# Fitting a nanobody to the helices of a RelE/StbE toxin

The surface this nanobody covers is helical, with leucine, isoleucine and methionine side chains lying among lysines and glutamines. It belongs to a RelE/StbE family addiction module toxin from Parabacteroides, and the sequence shown may be one domain of that protein. All structures and binding outcomes here are computational predictions, with none measured in the laboratory.

Target: MVKLVWTTCARKQLKNIKQYYKEMASEKVAMSIILQIQQTAQLLTDQPCLGKLEPALINEPEGFRSIIEGNYKIVYWVEKNTIRIVTVFDTRQAPDKLKNLFNL

Starting nanobody: QVQLVESGGGLVQAGGSLRLSCAASGNIFGVYRVGWYRQTPGSQRELVATILAIDGNYAGNTNYVDSVKGRFTISGDNAKNTVYLQMSSLKPEDTAVYYCNLQRVDEDDLELYDYWGQGTQVTVSS

This is the structural model for those sequences.
Amino acid sequence: MVKLVWTTCARKQLKNIKQYYKEMASEKVAMSIILQIQQTAQLLTDQPCLGKLEPALINEPEGFRSIIEGNYKIVYWVEKNTIRIVTVFDTRQAPDKLKNLFNL
Amino acid sequence: QVQLVESGGGLVQAGGSLRLSCAASGNIFGVYRVGWYRQTPGSQRELVATILAIDGNYAGNTNYVDSVKGRFTISGDNAKNTVYLQMSSLKPEDTAVYYCNLQRVDEDDLELYDYWGQGTQVTVSS
Repeated sequence: MVKLVWTTCARKQLKNIKQYYKEMASEKVAMSIILQIQQTAQLLTDQPCLGKLEPALINEPEGFRSIIEGNYKIVYWVEKNTIRIVTVFDTRQAPDKLKNLFNL
Repeated sequence: QVQLVESGGGLVQAGGSLRLSCAASGNIFGVYRVGWYRQTPGSQRELVATILAIDGNYAGNTNYVDSVKGRFTISGDNAKNTVYLQMSSLKPEDTAVYYCNLQRVDEDDLELYDYWGQGTQVTVSS
């Protein structure tokens, strides 16, 4: 069974997303968005290569992939039987900001 | 602490109809998604349909796999806390064990939690 692991950075991004929508709309809207992100990420346990290779990170040896959910890009890579979610990136930001999160 | 009980399966001839029920009980609150999945022996579970719920009110945000669009309808009964899958124009390829699933994110740790029923057999004869 392929395991799904959320890194500390990715979990922090989920908390930031929840807080943003809680303030801008409601806790129920925030939780609905988090549910959608989590459900889309769960698809990766059945289909690890569902996401496309991430263009902003194409030169990285890990082979980062991403899948879209709403305004967010779930960025991950596959290590044997583990899928590591490394960030949840707001697609309304410039792609260079994704490179900057990896300090590259 | 969340329990799901499916019912309504059985044997039906091709072209026929069935209605599956998923009764939910336990501590169910907040935002969650109820779905129907199906599985044949030797295959992975396939998503069939989902419906969004908020505090036991089924909001009508529904999704269907392409193979059942126009034939299956997912709905909810708020008073009974029950989700239905109305299946019509049934085909032999719809034969499977149908499972009810509830997915909820915990408000504190933001982890996804899955709850599954025991499944109900649907058999469509030619």

Residues are numbered sequentially along each chain, without an antibody numbering scheme. The binder initially leans heavily on CDR3, with help from CDR1 and CDR2. Each variant is compared with the parent sequence, meaning the best design so far, and every replacement is in the binder.

## 1. Asp106Trp/Leu112His

In CDR3, Asp106 only grazes target Met31, while Leu112 rests against target Gln38 and Gln42. The pair is predicted to be strongly deleterious. No reliable pose emerges, leaving it unclear whether tryptophan's bulk or histidine's polarity matters.

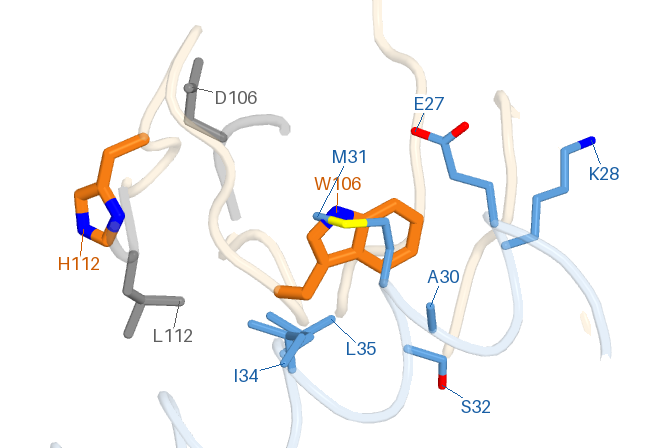
Asp106Trp/Leu112His, overlaid on the parent's pose near target Met31 and Leu35, with old side chains gray, new ones orange and target residues blue. The close-ups each come from a single predicted structure, whose polar contacts are dashed; some don't hold up in repeat predictions, and the text doesn't count them.

## 2. Asp55Thr/Asp106Leu

Asp55 in CDR2 forms a salt bridge with target Lys28, and Asp106 sits at the edge of target Met31. Replacing both is predicted to be highly deleterious, and the complex becomes uncertain. Threonine cannot supply the bridge's negative charge, though Leu106 may also contribute.

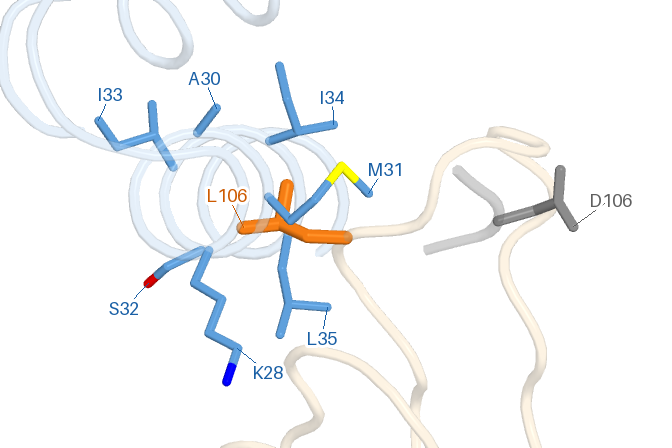
Asp106Leu, overlaid on the parent's pose near target Lys28, Met31 and Leu35.

## 3. Val105Phe/Glu107Ala

CDR3's Val105 nestles among target Met31, Ile34, Leu35 and Gln38. Glu107 touches target Met31, lies near the like-charged Glu27 and hydrogen-bonds through the backbone to Lys18. The predicted effect is severely deleterious, with no dependable pose. Phenylalanine may crowd valine's niche, or Glu107's packing may be missed.

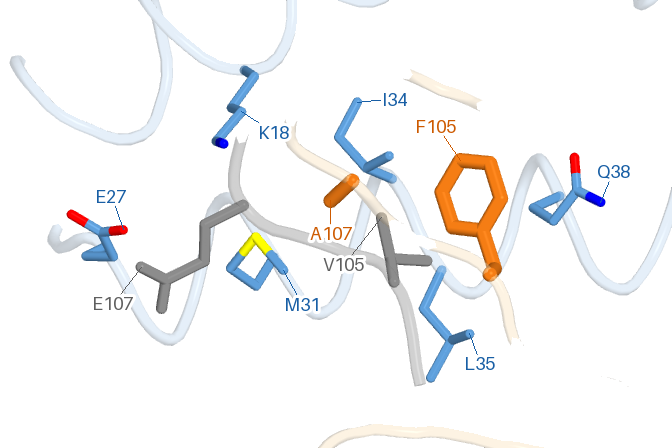
Val105Phe/Glu107Ala beside target Lys18, Met31, Ile34 and Leu35.

## 4. Leu52Gln

Leu52 in CDR2 makes only glancing contact with target Ser32 and Leu35. Glutamine is predicted to be beneficial and joins the parent sequence. Its amide hydrogen-bonds to target Ser32, probably making better use of a polar neighbor than leucine can.

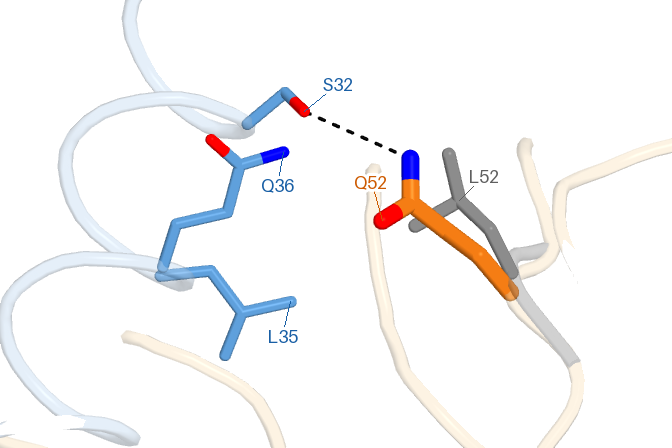
Leu52Gln with target Ser32, Leu35 and Gln36.

## 5. Leu110Met

CDR3's Leu110 lies against target Leu14, Lys15, Lys18 and Met31, with a backbone hydrogen bond to Gln38. The replacement is predicted to be deleterious. Methionine keeps that bond and reaches target Ile34, but leaves Lys15 and Met31. Branched leucine may fill this space better in the current pose.

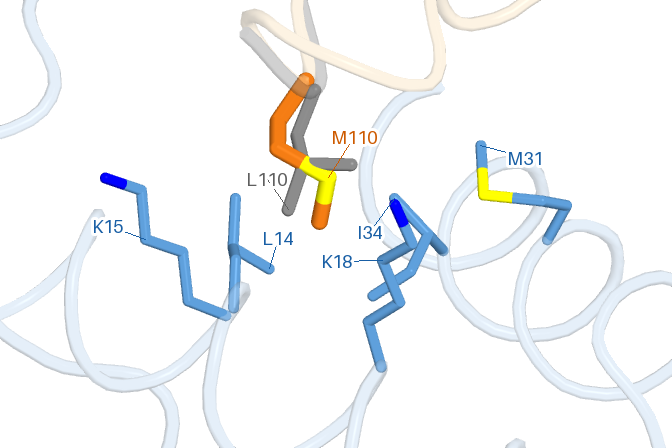
Leu110Met among target Leu14, Lys15, Lys18, Met31 and Ile34.

## 6. Leu112Thr

This variant changes only Leu112, which leans on target Gln38 and Gln42. The prediction is strongly deleterious, and the binder has no convincing placement. Shorter, more polar threonine may lose packing that this pose depends on.

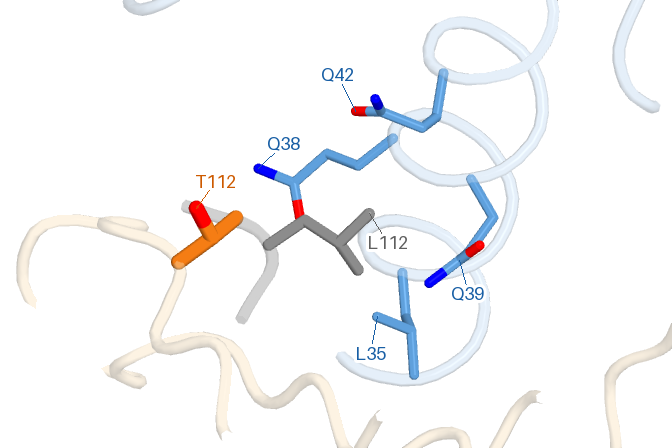
Leu112Thr near target Gln38 and Gln42.

## 7. Val31Tyr/Leu110Met

Val31 in CDR1 touches target Lys28, Met31 and Ser32, while Leu110 covers the patch around target Leu14. Together the replacements are predicted to be very deleterious, yielding no trustworthy pose. Met110 alone costs less, suggesting that tyrosine's ring is hard to accommodate in this setting.

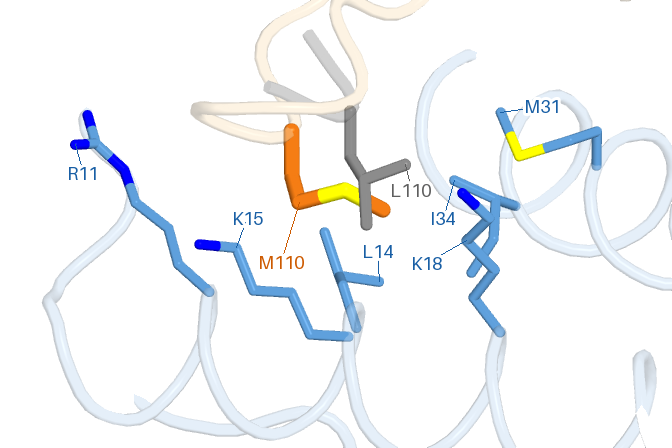
Leu110Met near target Leu14, Lys18 and Met31.

## 8. Ile54Leu/Leu112Phe

Ile54 in CDR2 contacts target Lys28, and Leu112 contacts target Gln38 and Gln42. This combination is predicted to be deleterious. Leu54 stays on Lys28, Phe112 reaches target Trp6, Leu14 and Ile34, and binder Arg33 gains a hydrogen bond to target Gln39. However, binder Asp55 loses its salt bridge, and binder Val105 and Leu110 lose their contacts with Gln38, which may outweigh the gains.

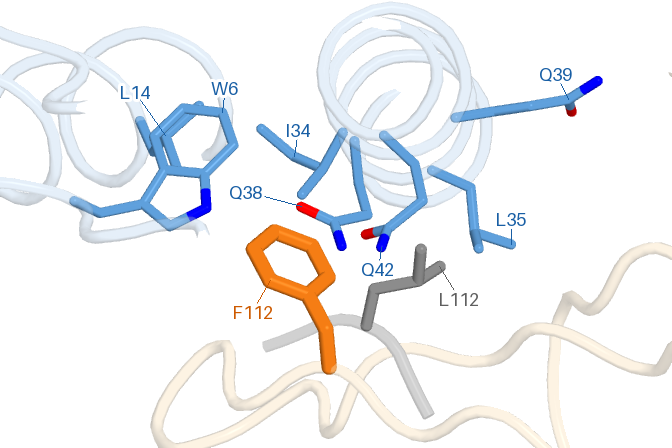
Leu112Phe with target Trp6, Leu14, Ile34 and Gln38.

## 9. Tyr32Phe/Val105Tyr

CDR1's Tyr32 brushes target Leu35, while Val105 fits between target Met31, Ile34, Leu35 and Gln38. A heavily deleterious effect is predicted, and the pose is unresolved. As in variant 3, an aromatic ring may be too large at 105, although neither variant tests it alone.

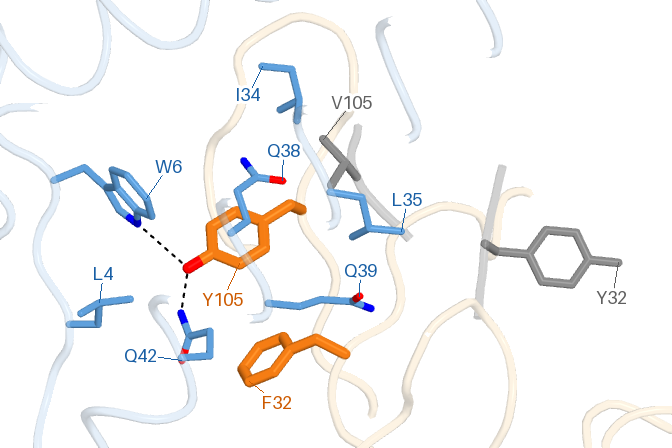
Tyr32Phe/Val105Tyr near target Ile34, Leu35 and Gln38.

## 10. Val31Ile/Glu107Arg

Val31 rests on target Lys28, Met31 and Ser32, and Glu107 sits close to negatively charged target Glu27. The variant is predicted to be deleterious. Arg107 forms a salt bridge with Glu27 but also approaches positive target Lys18, perhaps trading one repulsion for another. Meanwhile, Ile31 loses target Met31, and binder Gln52 loses its bond to target Ser32.

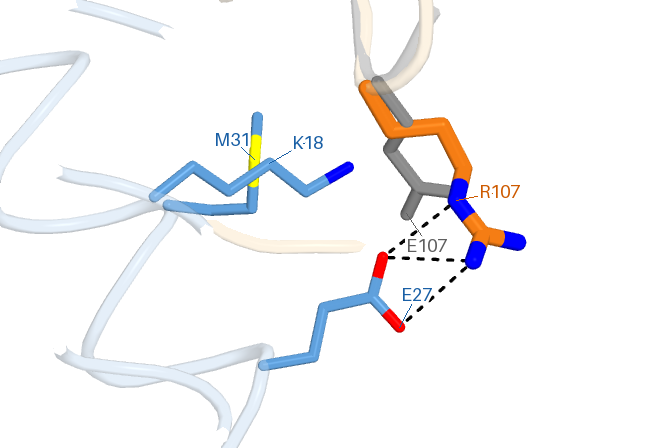
Glu107Arg with target Lys18, Glu27 and Met31.

## 11. Arg33Leu/Leu110Met

Arg33 in CDR1 lies against target Gln39, and Leu110 contacts target Leu14, Lys15, Lys18, Met31 and Gln38. The pair is predicted to be strongly beneficial and is carried forward.

The pose shifts. Leu33 packs against target Leu35 and Gln39, and Met110 against target Arg11, Leu14, Lys15 and Lys18. Binder Val31 moves from target Lys28 and Ser32 toward Leu35, and binder Gln52 releases Ser32. Framework residues Tyr37 and Gln44 now meet target Met1.

Since Met110 alone is unfavorable on this same parent, Leu33 appears to make the difference, alone or in partnership with methionine. A compact nonpolar side chain plausibly suits target Leu35 better than arginine does.

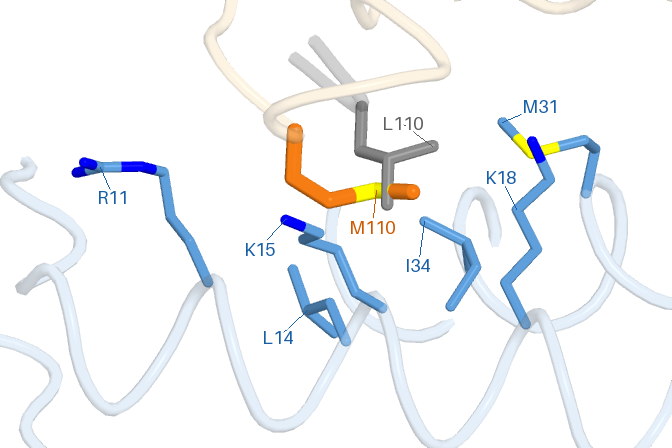
Leu110Met beside target Arg11, Leu14, Lys15 and Lys18.

## 12. Tyr32Phe/Asp108Leu

Tyr32 skims target Leu35, and CDR3's Asp108 skims target Lys15. The predicted result is sharply deleterious, without a credible pose. Such light contacts do not explain it; the lost polar groups might support the binder's loop shapes.

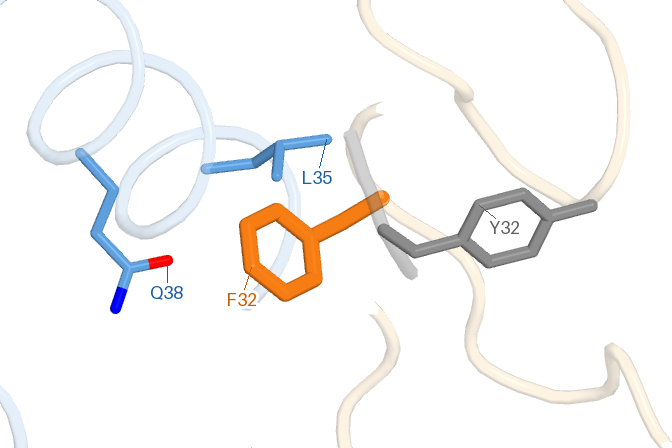
Tyr32Phe, overlaid on the parent's pose near target Leu35 and Gln38.

## 13. Ile51Asn/Glu111His

Ile51 in CDR2 hardly meets target Gln39, whereas CDR3's Glu111 packs against target Arg11 and forms a salt bridge with it. These replacements are predicted to be strongly deleterious. Asn51 stays peripheral and His111 loses the bridge, a likely cost. Despite some new contacts elsewhere, binder Gln52, Asn63 and Asp66 lose interactions with target Gln39, Leu43 and Gln47, respectively.

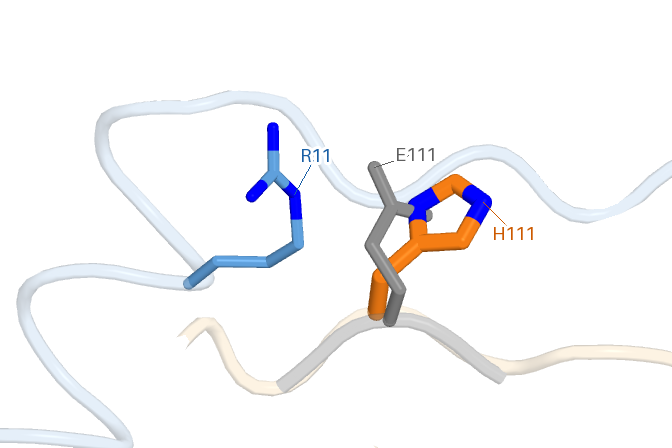
Glu111His beside target Arg11.

## 14. Ile51Glu/Asp108Glu

Ile51 and Asp108 sit at the fringes of target Gln39 and Lys15, respectively. Glutamate at both is predicted to be highly deleterious. Glu108 gains a backbone hydrogen bond to Lys15, but binder Gln52, Asn61 and Asn63 lose contacts with target Gln39, Gln36 and Leu43. The resemblance to variant 13 suggests that a polar residue at 51 may unsettle CDR2.

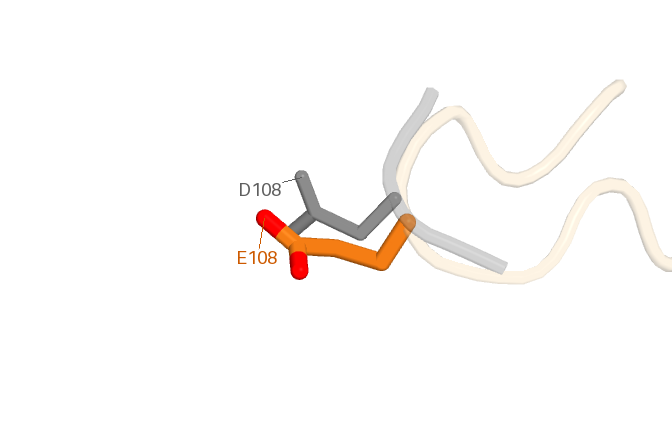
Asp108Glu, with no target residue close enough to be drawn.

## 15. Gln52Arg/Glu111Asp

Gln52 now packs on target Leu35 and Gln39 and hydrogen-bonds to Gln36 and Gln39, while Glu111 pairs with target Arg11. The outcome is predicted to be severely deleterious. Arg52 retains only packing against Gln36, and Asp111 keeps the salt bridge without the packing. Losing glutamine's hydrogen bonds is a plausible cause, though the shorter acid may share responsibility.

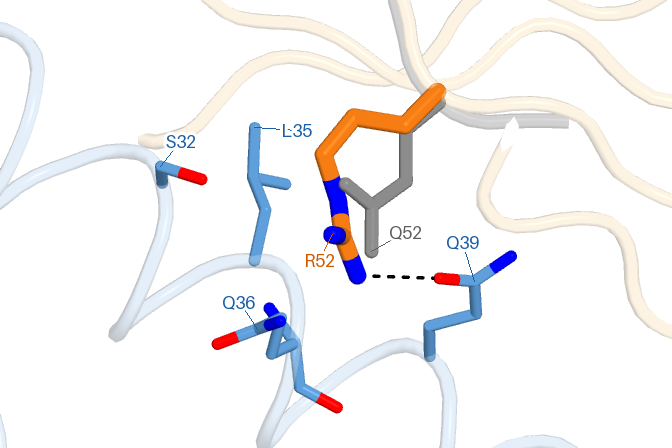
Gln52Arg with target Leu35, Gln36 and Gln39.

## 16. Met110Leu/Glu111Asp

Met110 spans target Arg11, Leu14, Lys15 and Lys18, and Glu111 also engages Arg11. Shortening both is predicted to be deleterious. Leu110 trades target Arg11 and Lys18 for Met31 and Ile34, while Asp111 again keeps only the bridge. With neither packing on Arg11, this pose may need the longer side chains.

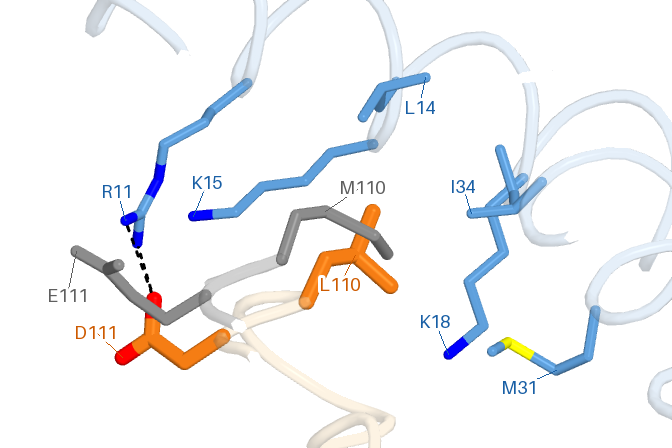
Met110Leu/Glu111Asp near target Arg11, Leu14, Met31 and Ile34.

## 17. Met110Lys

Here only Met110 changes, in its seat among target Arg11, Leu14, Lys15 and Lys18. Lysine is predicted to be strongly deleterious. It makes just a faint contact with Arg11, and binder Glu111 loses both its packing and its salt bridge there. The positive charge is probably repelled by this basic patch.

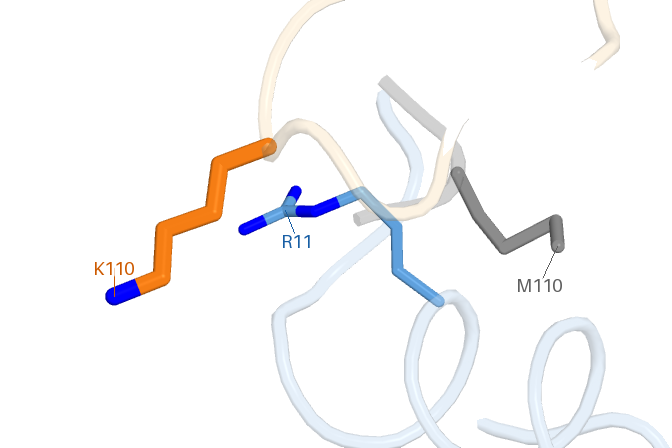
Met110Lys near target Arg11, with the parent overlaid on the variant's pose.

## 18. Val31Ser/Asp109Glu

Val31 contacts target Met31 and Leu35, and CDR3's Asp109 makes a backbone hydrogen bond to target Arg11. The pair is predicted to be roughly neutral, so the parent stays. Ser31 keeps only Met31, while Glu109 preserves the bond. New backbone hydrogen bonds to target Lys15 and Gln39 may offset contacts lost around Lys18 and Met31.

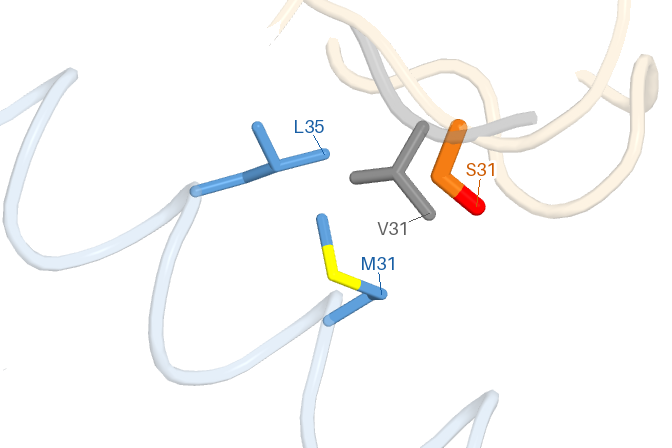
Val31Ser with target Met31 and Leu35.

## 19. Val31Tyr/Leu112Ser

Val31 sits against target Met31 and Leu35, while Leu112 now only brushes target Trp6 and Gln38. This variant is predicted to be beneficial and becomes the parent sequence.

Tyr31 keeps valine's contacts, extends over target Glu27 and Lys28, and hydrogen-bonds to Glu27. Ser112 remains peripheral. Binder Val105 and Met110 also gain packing on target Leu35 and Ile34, respectively. The shifted pose may explain why tyrosine at 31 and a small polar residue at 112 now fare differently than in variants 7 and 6, though their contributions cannot be separated.

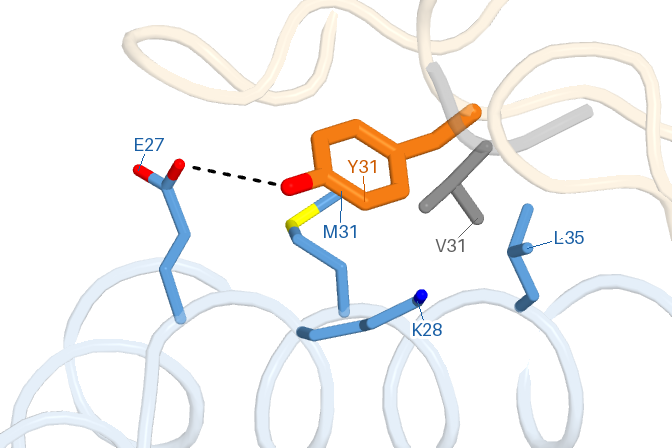
Val31Tyr with target Glu27, Lys28, Met31 and Leu35.

## What this target wants from a binder

The best design carries Val31Tyr/Arg33Leu/Leu52Gln/Leu110Met/Leu112Ser. It has a confidently modelled interface and is predicted to bind far better than the starting nanobody.

Final nanobody: QVQLVESGGGLVQAGGSLRLSCAASGNIFGYYLVGWYRQTPGSQRELVATIQAIDGNYAGNTNYVDSVKGRFTISGDNAKNTVYLQMSSLKPEDTAVYYCNLQRVDEDDMESYDYWGQGTQVTVSS

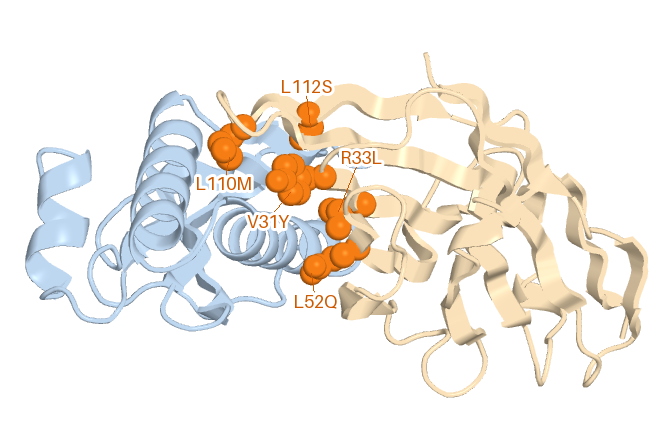
The final complex, with the target pale blue, the binder pale orange and side chains that differ from the start as orange spheres.

The predictions favor compact nonpolar side chains at binder positions 33 and 105, covering target Leu35 and its neighbors. In the final pose, tyrosine at 31 extends that cover toward target Glu27. The target's glutamines suit neutral hydrogen-bonding partners, notably binder Gln52, supported by Thr50, Asn61, Asn63 and Gln103. The basic patch around target Arg11 and Leu14 favors uncharged methionine at binder position 110 beside glutamate at 111, while the binder's framework reaches target Met1.

The clearest thing to avoid is lysine at binder position 110. Aromatics at 105, polar residues at 51, arginine at 52 and replacements at 32 or 106 also look unfavorable, though only paired changes test them. Preferences at 31, 110 and 112 appear to depend on the pose, so the predictions favor revisiting those positions whenever the binder shifts.